Student: The starting design is an antibody Fv, with this sequence: VH: EVQLVQSGPEVKKPGASIKVSCRASGYTFEVSIVTWVRQAPGQGLEWMGWIIPFYGTGNSAQKFQGRVTMTTDTSTSTAYMEVRSLRSDDTAVYYCARKEFDLGTFKMELYWGQGTLVTVSS VL: DIVMTQSPLSLPVTLGQPASISCRSSRGPLDDDDEISVNWFQQRPGQSPRRLIHNNSQRASGVPDRFSGSGSRTDFTLKISRVEAEDVGVYYCMQSHGTPKTFGQGTKVEIK

Its target is a LysR-family helix-turn-helix regulatory protein from Cupriavidus: MDQLAAMQIFTNIVDRGGCVRASEALGIPKSVIFRSIILLESQLGARLICRTTRNVRLTEEGAYYYGMCKRILSAIAEADLSEGQNQA

Modelled complex:
């Protein structure tokens, strides 16, 4: 799984409050969203989303990784904006 | 090689407070999760809480809220945990553990301090 | 809080023989497709804890392959295929499925 895509999926689950809303926002089936998070957690060796409630809640590892993801994705967006400004 | 070095053992009276330090030596990433776990003599491990130094966010288990404060000093790579209003049942070895994301392996790696014995007796 | 119950609490073993430690959670996962997330730790005498297994069955870096984890729903197991002298110590399960994270009571492994 592409690490950038995994970051986008994870942040959208958090920002939009669940897999259903993330699926709608990204145009990706819910089953793919859920499987992607399971794979990401397995790869990291840590749970990111607390599984004791139906509401989206982050573990401490999740809070840590979410902050990292937002900064990385913001830096990518700034680079794209700078590249677009070079096009006249 | 990452090493976590904690402050030395202390003896305290009930009602006092204790501040345990945990310093990372060598090159360390400032973006980590610092977790505190304690172990009363002859007893098991008890998770206390966590803090992320870079984000300044953290939380403690509900049983410790109100009398445990966790802080960090990123300039010295040191985490602190303070327990106020000590009671005899706070006698324990207090461990810090640091969890760091390693970009090379794409895994969260876990490192432990040596523990700090805090004895609370009258 | 999810309570983790270990058995046995004391486990005398013969060198070179297998050992098995059980851990049960007080609550199962909310979804049928999910599992309680369990880590296993070893604490040798006089030492800090060391993670052996994360996410039920994945060995941590540097952990010998004689250690394995398994389990589903509420029942989890740590196995040592061939006990060595260095395996003496106390073993803890910990759930990281919910908050707060909680440990079992510990299982003391001794060579008999």
């Amino acid at each position: 799984m592409d690490q950038l895509a995994a970051m986008q999926i994870f942040t959208n689950i958090v920002d939009r409050g669940g897999c259903v809303r993330a699926s709608e926002a990204l145009g990706i089936p819910k089953s793919v969203i859920f499987r992607s998070i399971i794979l990401l957690e397995s790869q990291l060796g840590a749970r990111l989303i607390c599984r004791t409630t139906r509401n989206v809640r982050l573990t401490e590892e999740g809070a840590y990784y979410y902050g990292m993801c937002k900064r990385i994705l913001s830096a990518i967006a700034e680079a794209d904006l700078s590249e677009g400004q070079n096009q006249a | 090689e990452v090493q976590l070095v904690q402050s030395g053992p202390e003896v305290k009276k009930p009602g006092a407070s204790i501040k345990v330090s945990c310093r990372a030596s060598g090159y360390t990433f400032e973006v980590s999760i610092v977790t505190w776990v304690r172990q009363a003599p002859g007893q098991g491990l008890e998770w206390m809480g966590w803090i992320i130094p870079f984000y300044g966010t953290g939380n403690s288990a509900q049983k410790f809220q109100g009398r445990v404060t966790m802080t960090t000093d990123t300039s010295t790579s040191t985490a602190y945990m303070e327990v106020r209003s000590l009671r005899s049942d706070d006698t324990a070895v207090y461990y810090c553990a640091r969890k760091e994301f390693d970009l090379g392996t794409f895994k969260m790696e876990l490192y432990w301090g040596q523990g700090t014995l805090v004895t609370v007796s009258s | 809080d999810i309570v983790m119950t270990q058995s046995p609490l004391s486990l005398p073993v013969t060198l070179g023989q297998p050992a098995s430690i059980s851990c049960r959670s007080s609550r199962g996962p909310l979804d049928d497709d999910d599992e309680i997330s369990v880590n296993w730790f070893q604490q040798r005498p006089g030492q800090s804890p060391r993670r052996l297994i994360h996410n039920n069955s994945q060995r941590a870096s540097g952990v010998p392959d004689r250690f394995s984890g398994s389990g589903s729903r509420t029942d989890f197991t740590l196995k040592i295929s061939r006990v060595e002298a260095e395996d003496v110590g106390v073993y803890y399960c910990m759930q990281s499925h919910g908050t707060p994270k909680t440990f079992g009571q510990g299982t003391k492994v001794e060579i008999k």

How does the design sit on it?

Tutor: Every structure here, and every gain, loss or tie, is computed rather than measured. Binder residues carry HC or LC for heavy or light chain, and numbering is sequential along each chain.

The heavy chain covers a largely helical surface. HC Ile33, Ile52, Phe101 and Met108 surround target Tyr64, while HC Phe106 lies against target Leu40 and Leu44. HC Lys99 pairs with target Glu61, and LC Lys101 with target Glu60 and Glu61. The light chain also meets a basic target loop bearing Arg47, Arg51 and Arg54. Each mutant is compared with its parent, the best design so far.

Student: How does HC F101W affect the favourability of binding?

Tutor: It is predicted to drop sharply. HC Phe101 rests against target Leu44, Tyr64 and Met68, and its backbone hydrogen-bonds to Tyr64. With tryptophan, no reliable pose emerges, which suggests that the larger ring does not fit.

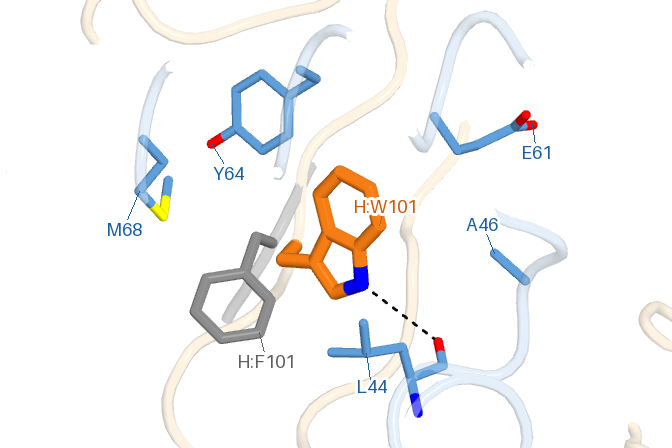
HC F101W near target Leu44, Tyr64 and Met68, with the old side chain gray, the new one orange and target residues blue. Each close-up shows one of several predicted models, with close polar atoms joined by dashes; the discussion ignores those that don't recur across predictions.

Student: With LC L30F, would the complex be more or less stable?

Tutor: About equally stable, as modelled, so the parent stays. Leucine touches target Thr52 and Thr53, and phenylalanine adds Arg51. However, LC Asp31 loses its salt bridge to target Arg54, perhaps cancelling the gain.

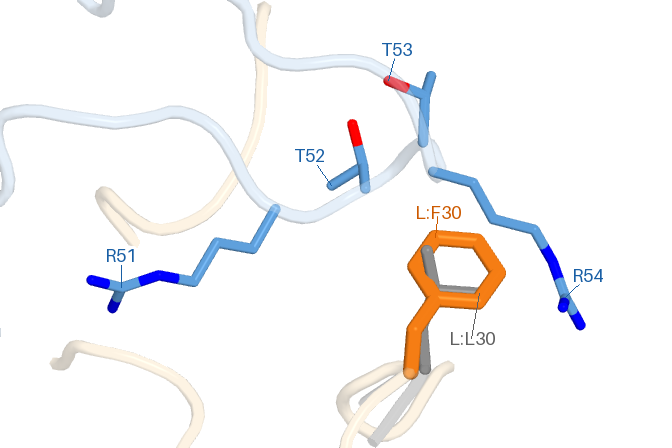
LC L30F beside target Arg51, Thr52, Thr53 and Arg54.

Student: What is the expected outcome of LC S37E?

Tutor: Probably diminished binding. LC Ser37 lies against target Arg47, so an acid might seem attractive, but the mutant cannot be placed with confidence. Glutamate may be too long for the space.

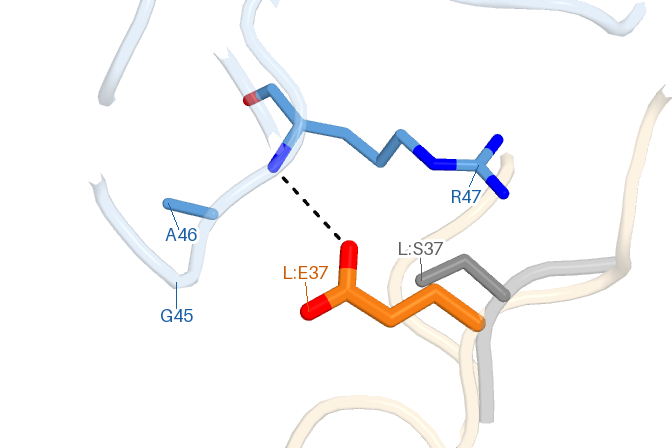
LC S37E beside target Gly45, Ala46 and Arg47.

Student: Up, down or flat: how does LC Q58S affect binding?

Tutor: Flat, by prediction, and the edit is not kept. Glutamine hydrogen-bonds to target Ser42, whereas the shorter serine makes no consistent contact. That bond seems to contribute little.

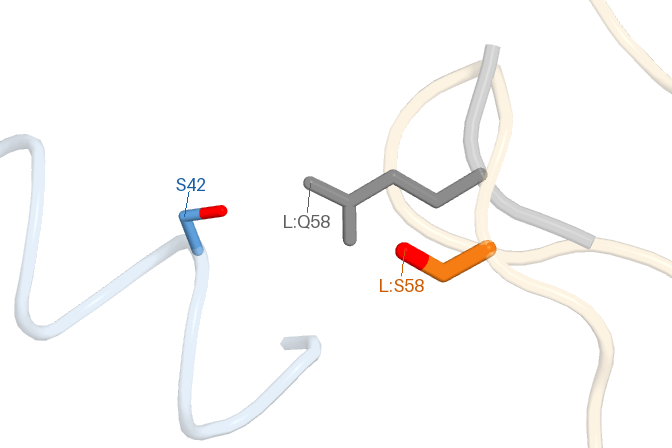
LC Q58S beside target Ser42.

Student: Would HC F106W be worth keeping?

Tutor: No, predicted binding declines steeply. HC Phe106 nestles among target Gln3, Leu40, Gln43 and Leu44. The mutant has no dependable pose, possibly because this site cannot take the extra bulk.

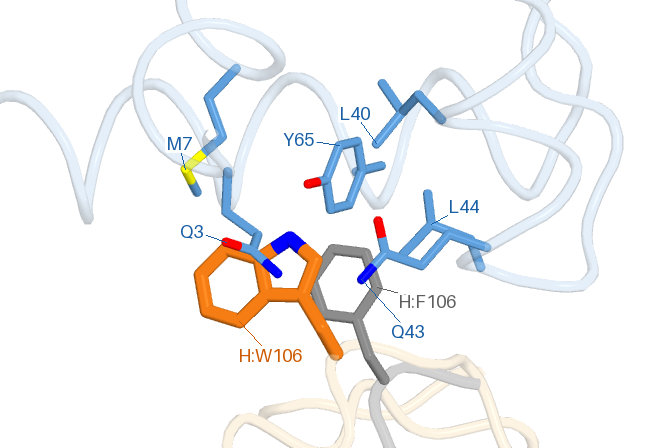
HC F106W near target Gln3, Leu40, Gln43 and Leu44.

Student: What does LC L30E do to the favourability of binding?

Tutor: It goes down in the prediction. Leucine's contacts with target Thr52 and Thr53 give way to an uncertain pose. Since phenylalanine is tolerated, this position appears to prefer a hydrophobic side chain, despite the arginines nearby.

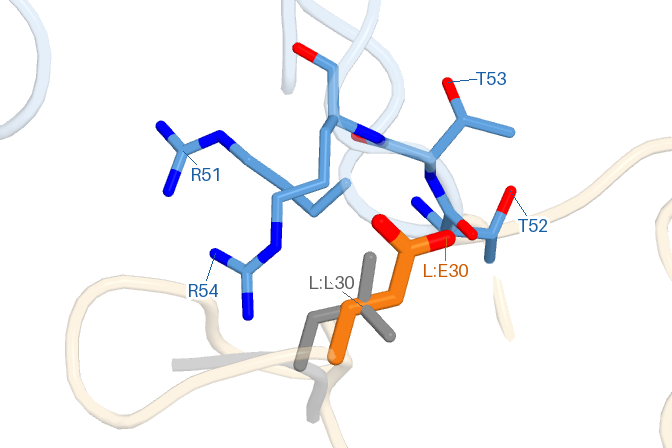
LC L30E, overlaid on the parent's pose, beside target Arg51, Thr52, Thr53 and Arg54.

Student: Would HC I33E make the complex more or less stable?

Tutor: Far less stable, as computed. HC Ile33 touches target Glu60, Glu61 and Tyr64. The mutant lacks a reliable pose, but an acid beside two target acids would plausibly be repelled.

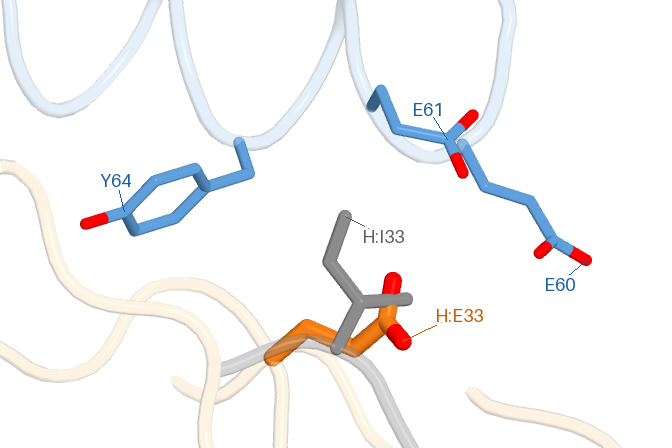
HC I33E beside target Glu60, Glu61 and Tyr64.

Student: What should we expect from LC E35P?

Tutor: Probably weaker binding. LC Glu35 hydrogen-bonds to target Arg47 through its backbone, and with proline the placement becomes uncertain. Proline restricts the backbone and lacks an amide hydrogen, so it may distort this loop.

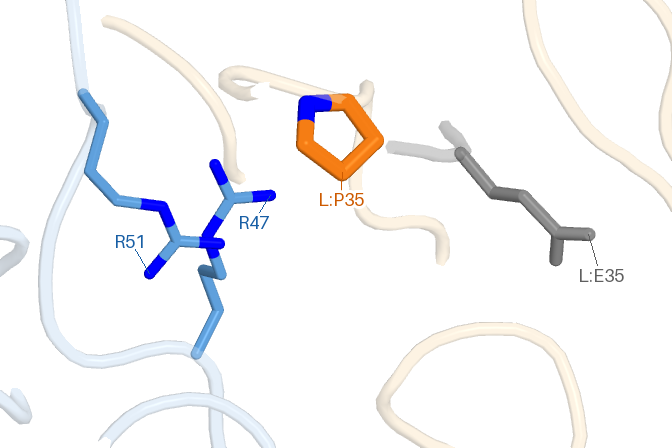
LC E35P near target Arg47 and Arg51.

Student: Is binding up, down or flat with HC I33Y?

Tutor: Down, by prediction, though less than with glutamate. No convincing pose replaces isoleucine's fit against target Glu60, Glu61 and Tyr64. An aromatic ring may be too large there.

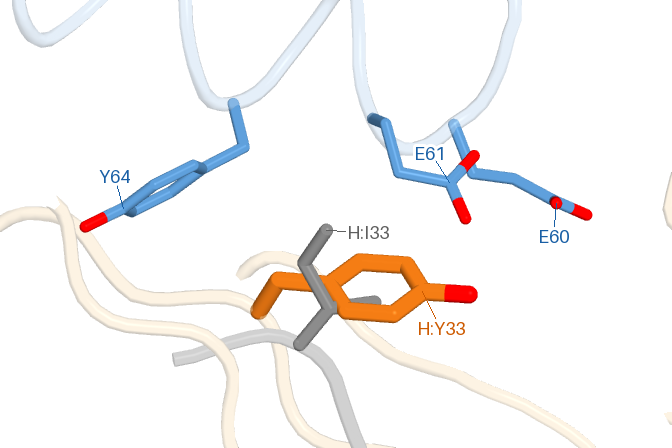
HC I33Y beside target Glu60, Glu61 and Tyr64.

Student: Is HC S32N worth adopting?

Tutor: No, modelled binding declines. HC Ser32 only grazes target Tyr64, yet the mutant cannot be placed reliably. The contacts do not explain this loss.

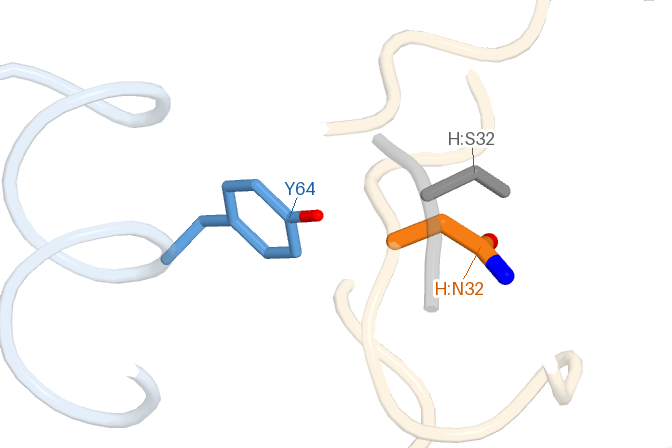
HC S32N near target Tyr64.

Student: How does favourability respond to HC I52R + HC F106L?

Tutor: It is predicted to fall a long way. In the parent, HC Ile52 lies against target Ala63 and Tyr64, and HC Phe106 covers the patch around target Leu40 and Leu44. The mutant has no trustworthy pose. Burying arginine's charge could be costly, but neither edit can be blamed separately.

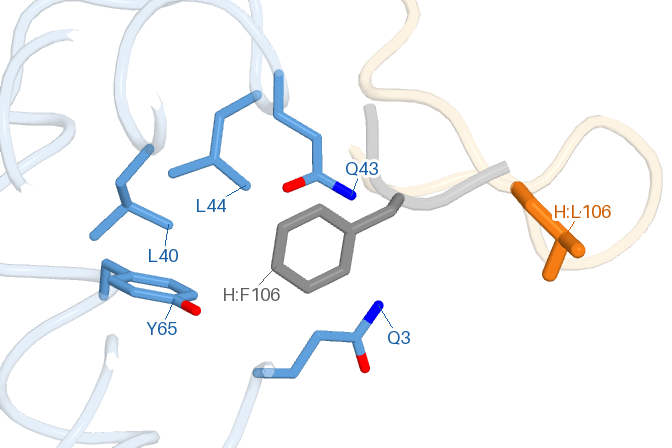
HC F106L, overlaid on the parent's pose, near target Gln3, Leu40, Gln43 and Leu44.

Student: With HC I33L + LC T99S, is the complex more or less stable?

Tutor: More stable, as modelled, and this mutant becomes the parent. HC Leu33 touches target Glu60, Glu61 and Tyr64 as isoleucine does, and LC Ser99, like threonine, only brushes target Cys50. Elsewhere, HC Trp47 gains a hydrogen bond to target Glu60, while LC Ser37 loses contact with target Arg47. Leucine's different branching may let the heavy chain settle better, but the credit belongs to the pair.

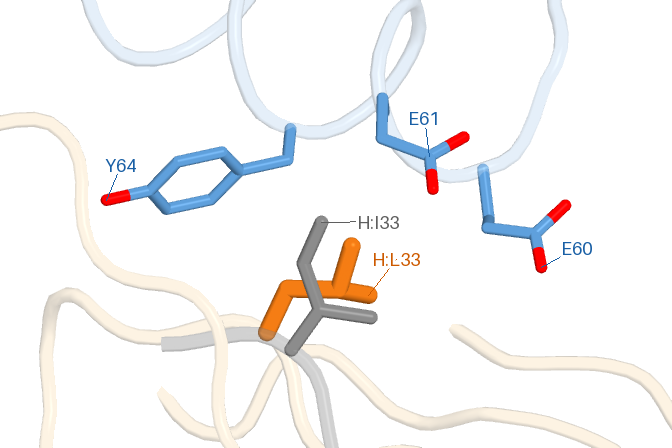
HC I33L beside target Glu60, Glu61 and Tyr64.

Student: What is the expected result of LC G98D?

Tutor: Probably unchanged binding, so glycine stays. It scarcely reaches target Cys50 and Thr52, whereas aspartate forms a salt bridge with target Arg57. Losses elsewhere may offset that: the hydrogen bonds from HC Trp47 to target Glu60 and from LC His97 to target Arg47, and the contact of LC Leu30 with target Thr53.

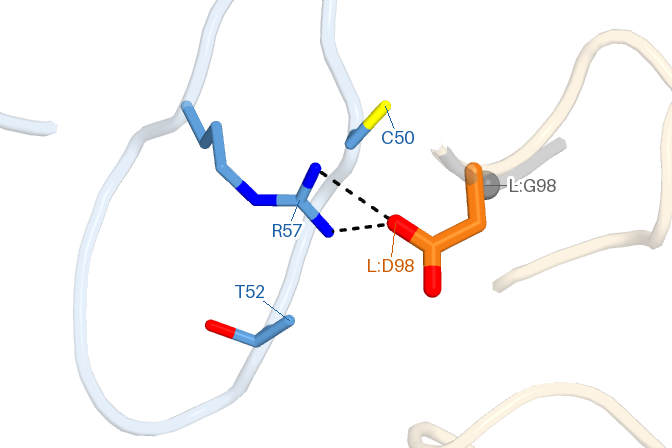
LC G98D near target Cys50, Thr52 and Arg57.

Student: Up, down or flat for HC V31D?

Tutor: Up, by prediction, and the edit joins the parent. Aspartate keeps valine's backbone hydrogen bond to target Tyr64, touches Met68 and forms a salt bridge with Arg71. That charge pair is the likeliest reason. Meanwhile, LC Ser37 regains target Arg47 and LC His54 hydrogen-bonds to the backbone of target Gly45, although LC His97 loses its backbone bond to target Arg51.

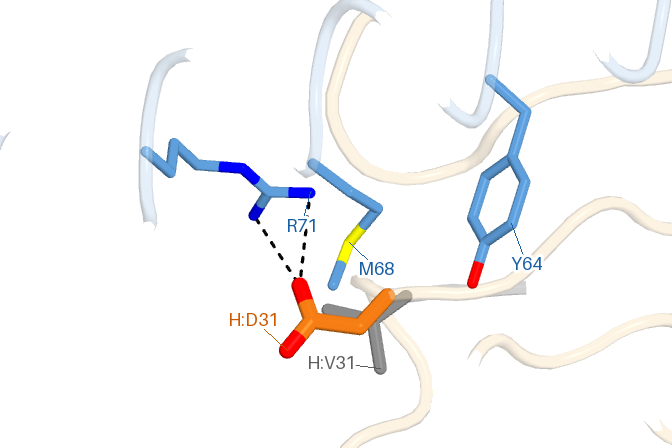
HC V31D beside target Tyr64, Met68 and Arg71.

Student: Would HC W50D + HC F106H be worth keeping?

Tutor: No, computed binding declines greatly. HC Trp50 rests on target Glu60, and aspartate puts a like charge beside it. HC His106 keeps target Gln3 and Gln43 and hydrogen-bonds to Tyr65, but gives up Leu40 and Leu44. LC Lys101 also loses its salt bridge to target Glu60, and HC Tyr55 leaves target Gly67. Repulsion at Glu60 is a reasonable suspect, though the edits are not separated.

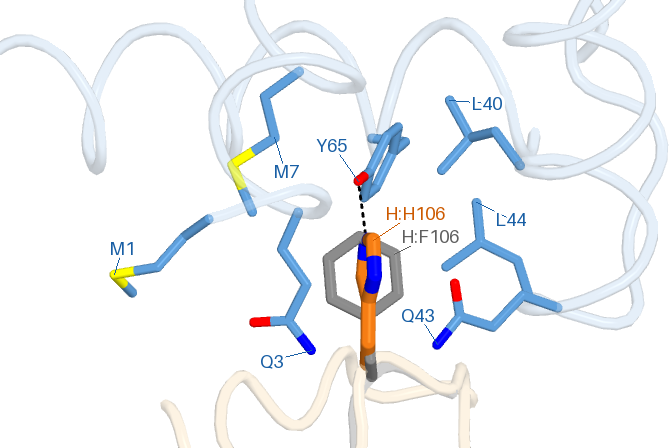
HC F106H near target Gln3, Leu40, Gln43, Leu44 and Tyr65.

Student: How does HC F106N affect the favourability of binding?

Tutor: It is predicted to be about the same, so the parent stays. Of phenylalanine's partners, asparagine keeps only target Gln3, while contact with target Met68 passes from HC Asp31 to HC Phe101. The ring thus seems less important than its contacts suggest. This fits crowding as tryptophan's problem, and hints that the partner edits may drive the losses with leucine and histidine.

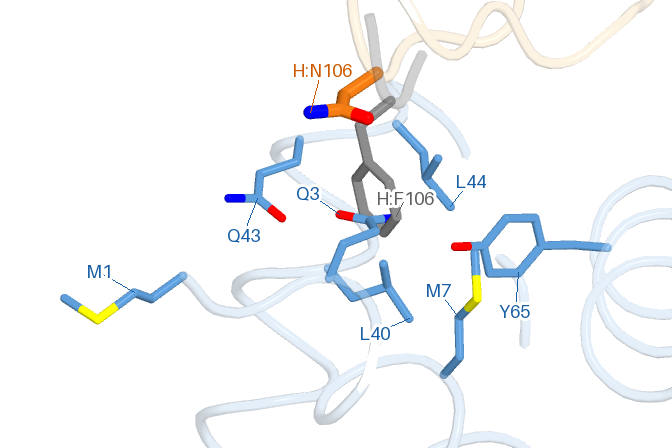
HC F106N near target Gln3, Leu40, Gln43 and Leu44.

Student: Would LC H97D leave the complex more or less stable?

Tutor: More stable, as modelled, and the edit is kept. In this parent, LC His97 only skims target Cys50. Aspartate lies against target Arg47, forms a salt bridge with it and hydrogen-bonds to the backbone of target Arg51. LC Pro29 and Leu30 also gain contacts with Arg51, and HC Thr35 hydrogen-bonds to target Glu60. LC Asp34 loses its own bridge to target Arg47, so the benefit may come from a better-placed acid and a more closely fitted loop.

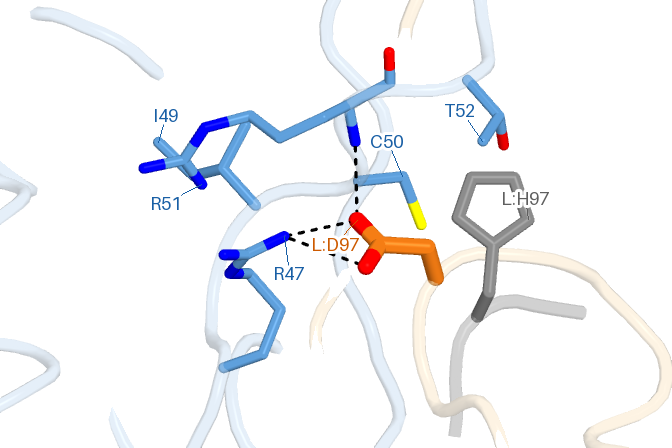
LC H97D beside target Arg47, Cys50 and Arg51.

Student: Which design is best overall?

Tutor: The one carrying HC V31D + HC I33L + LC H97D + LC T99S. It is predicted to bind far better than the start, with a confidently modelled interface. Its sequence is: VH: EVQLVQSGPEVKKPGASIKVSCRASGYTFEDSLVTWVRQAPGQGLEWMGWIIPFYGTGNSAQKFQGRVTMTTDTSTSTAYMEVRSLRSDDTAVYYCARKEFDLGTFKMELYWGQGTLVTVSS VL: DIVMTQSPLSLPVTLGQPASISCRSSRGPLDDDDEISVNWFQQRPGQSPRRLIHNNSQRASGVPDRFSGSGSRTDFTLKISRVEAEDVGVYYCMQSDGSPKTFGQGTKVEIK

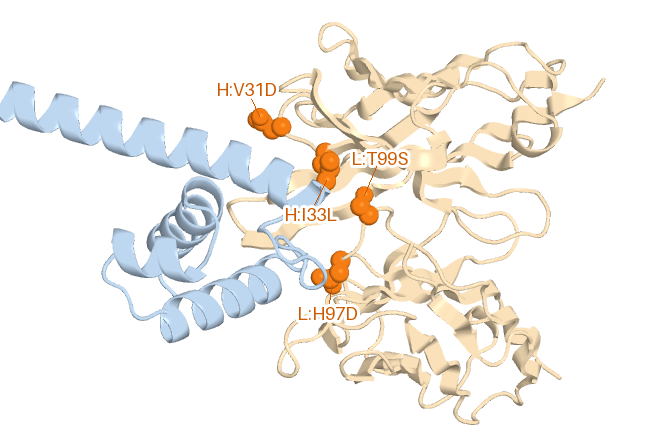
The whole final complex, with the target pale blue, the binder pale orange and side chains that differ from the start as orange spheres.

Student: So what does this target want from a binder?

Tutor: The predictions favor closely sized hydrophobic side chains around target Tyr64: phenylalanine at HC 101 and an aliphatic residue at HC 33, with leucine doing best alongside LC Ser99. Around target Glu60 and Glu61, the best design retains HC Trp50, HC Lys99 and LC Lys101. The predictions also favor aspartate at HC 31 and LC 97, facing target Arg71 and Arg47 respectively, and a hydrophobic residue at LC 30. LC 58 and HC 106 each tolerate a smaller polar residue.

They disfavor tryptophan at HC 101 or 106, tyrosine at HC 33, asparagine at HC 32, proline at LC 35 and acids facing target Glu60 and Glu61. Even along the basic loop, glutamate at LC 30 or 37 lowers predicted binding, so an added charge appears to help only where it fits the surrounding packing.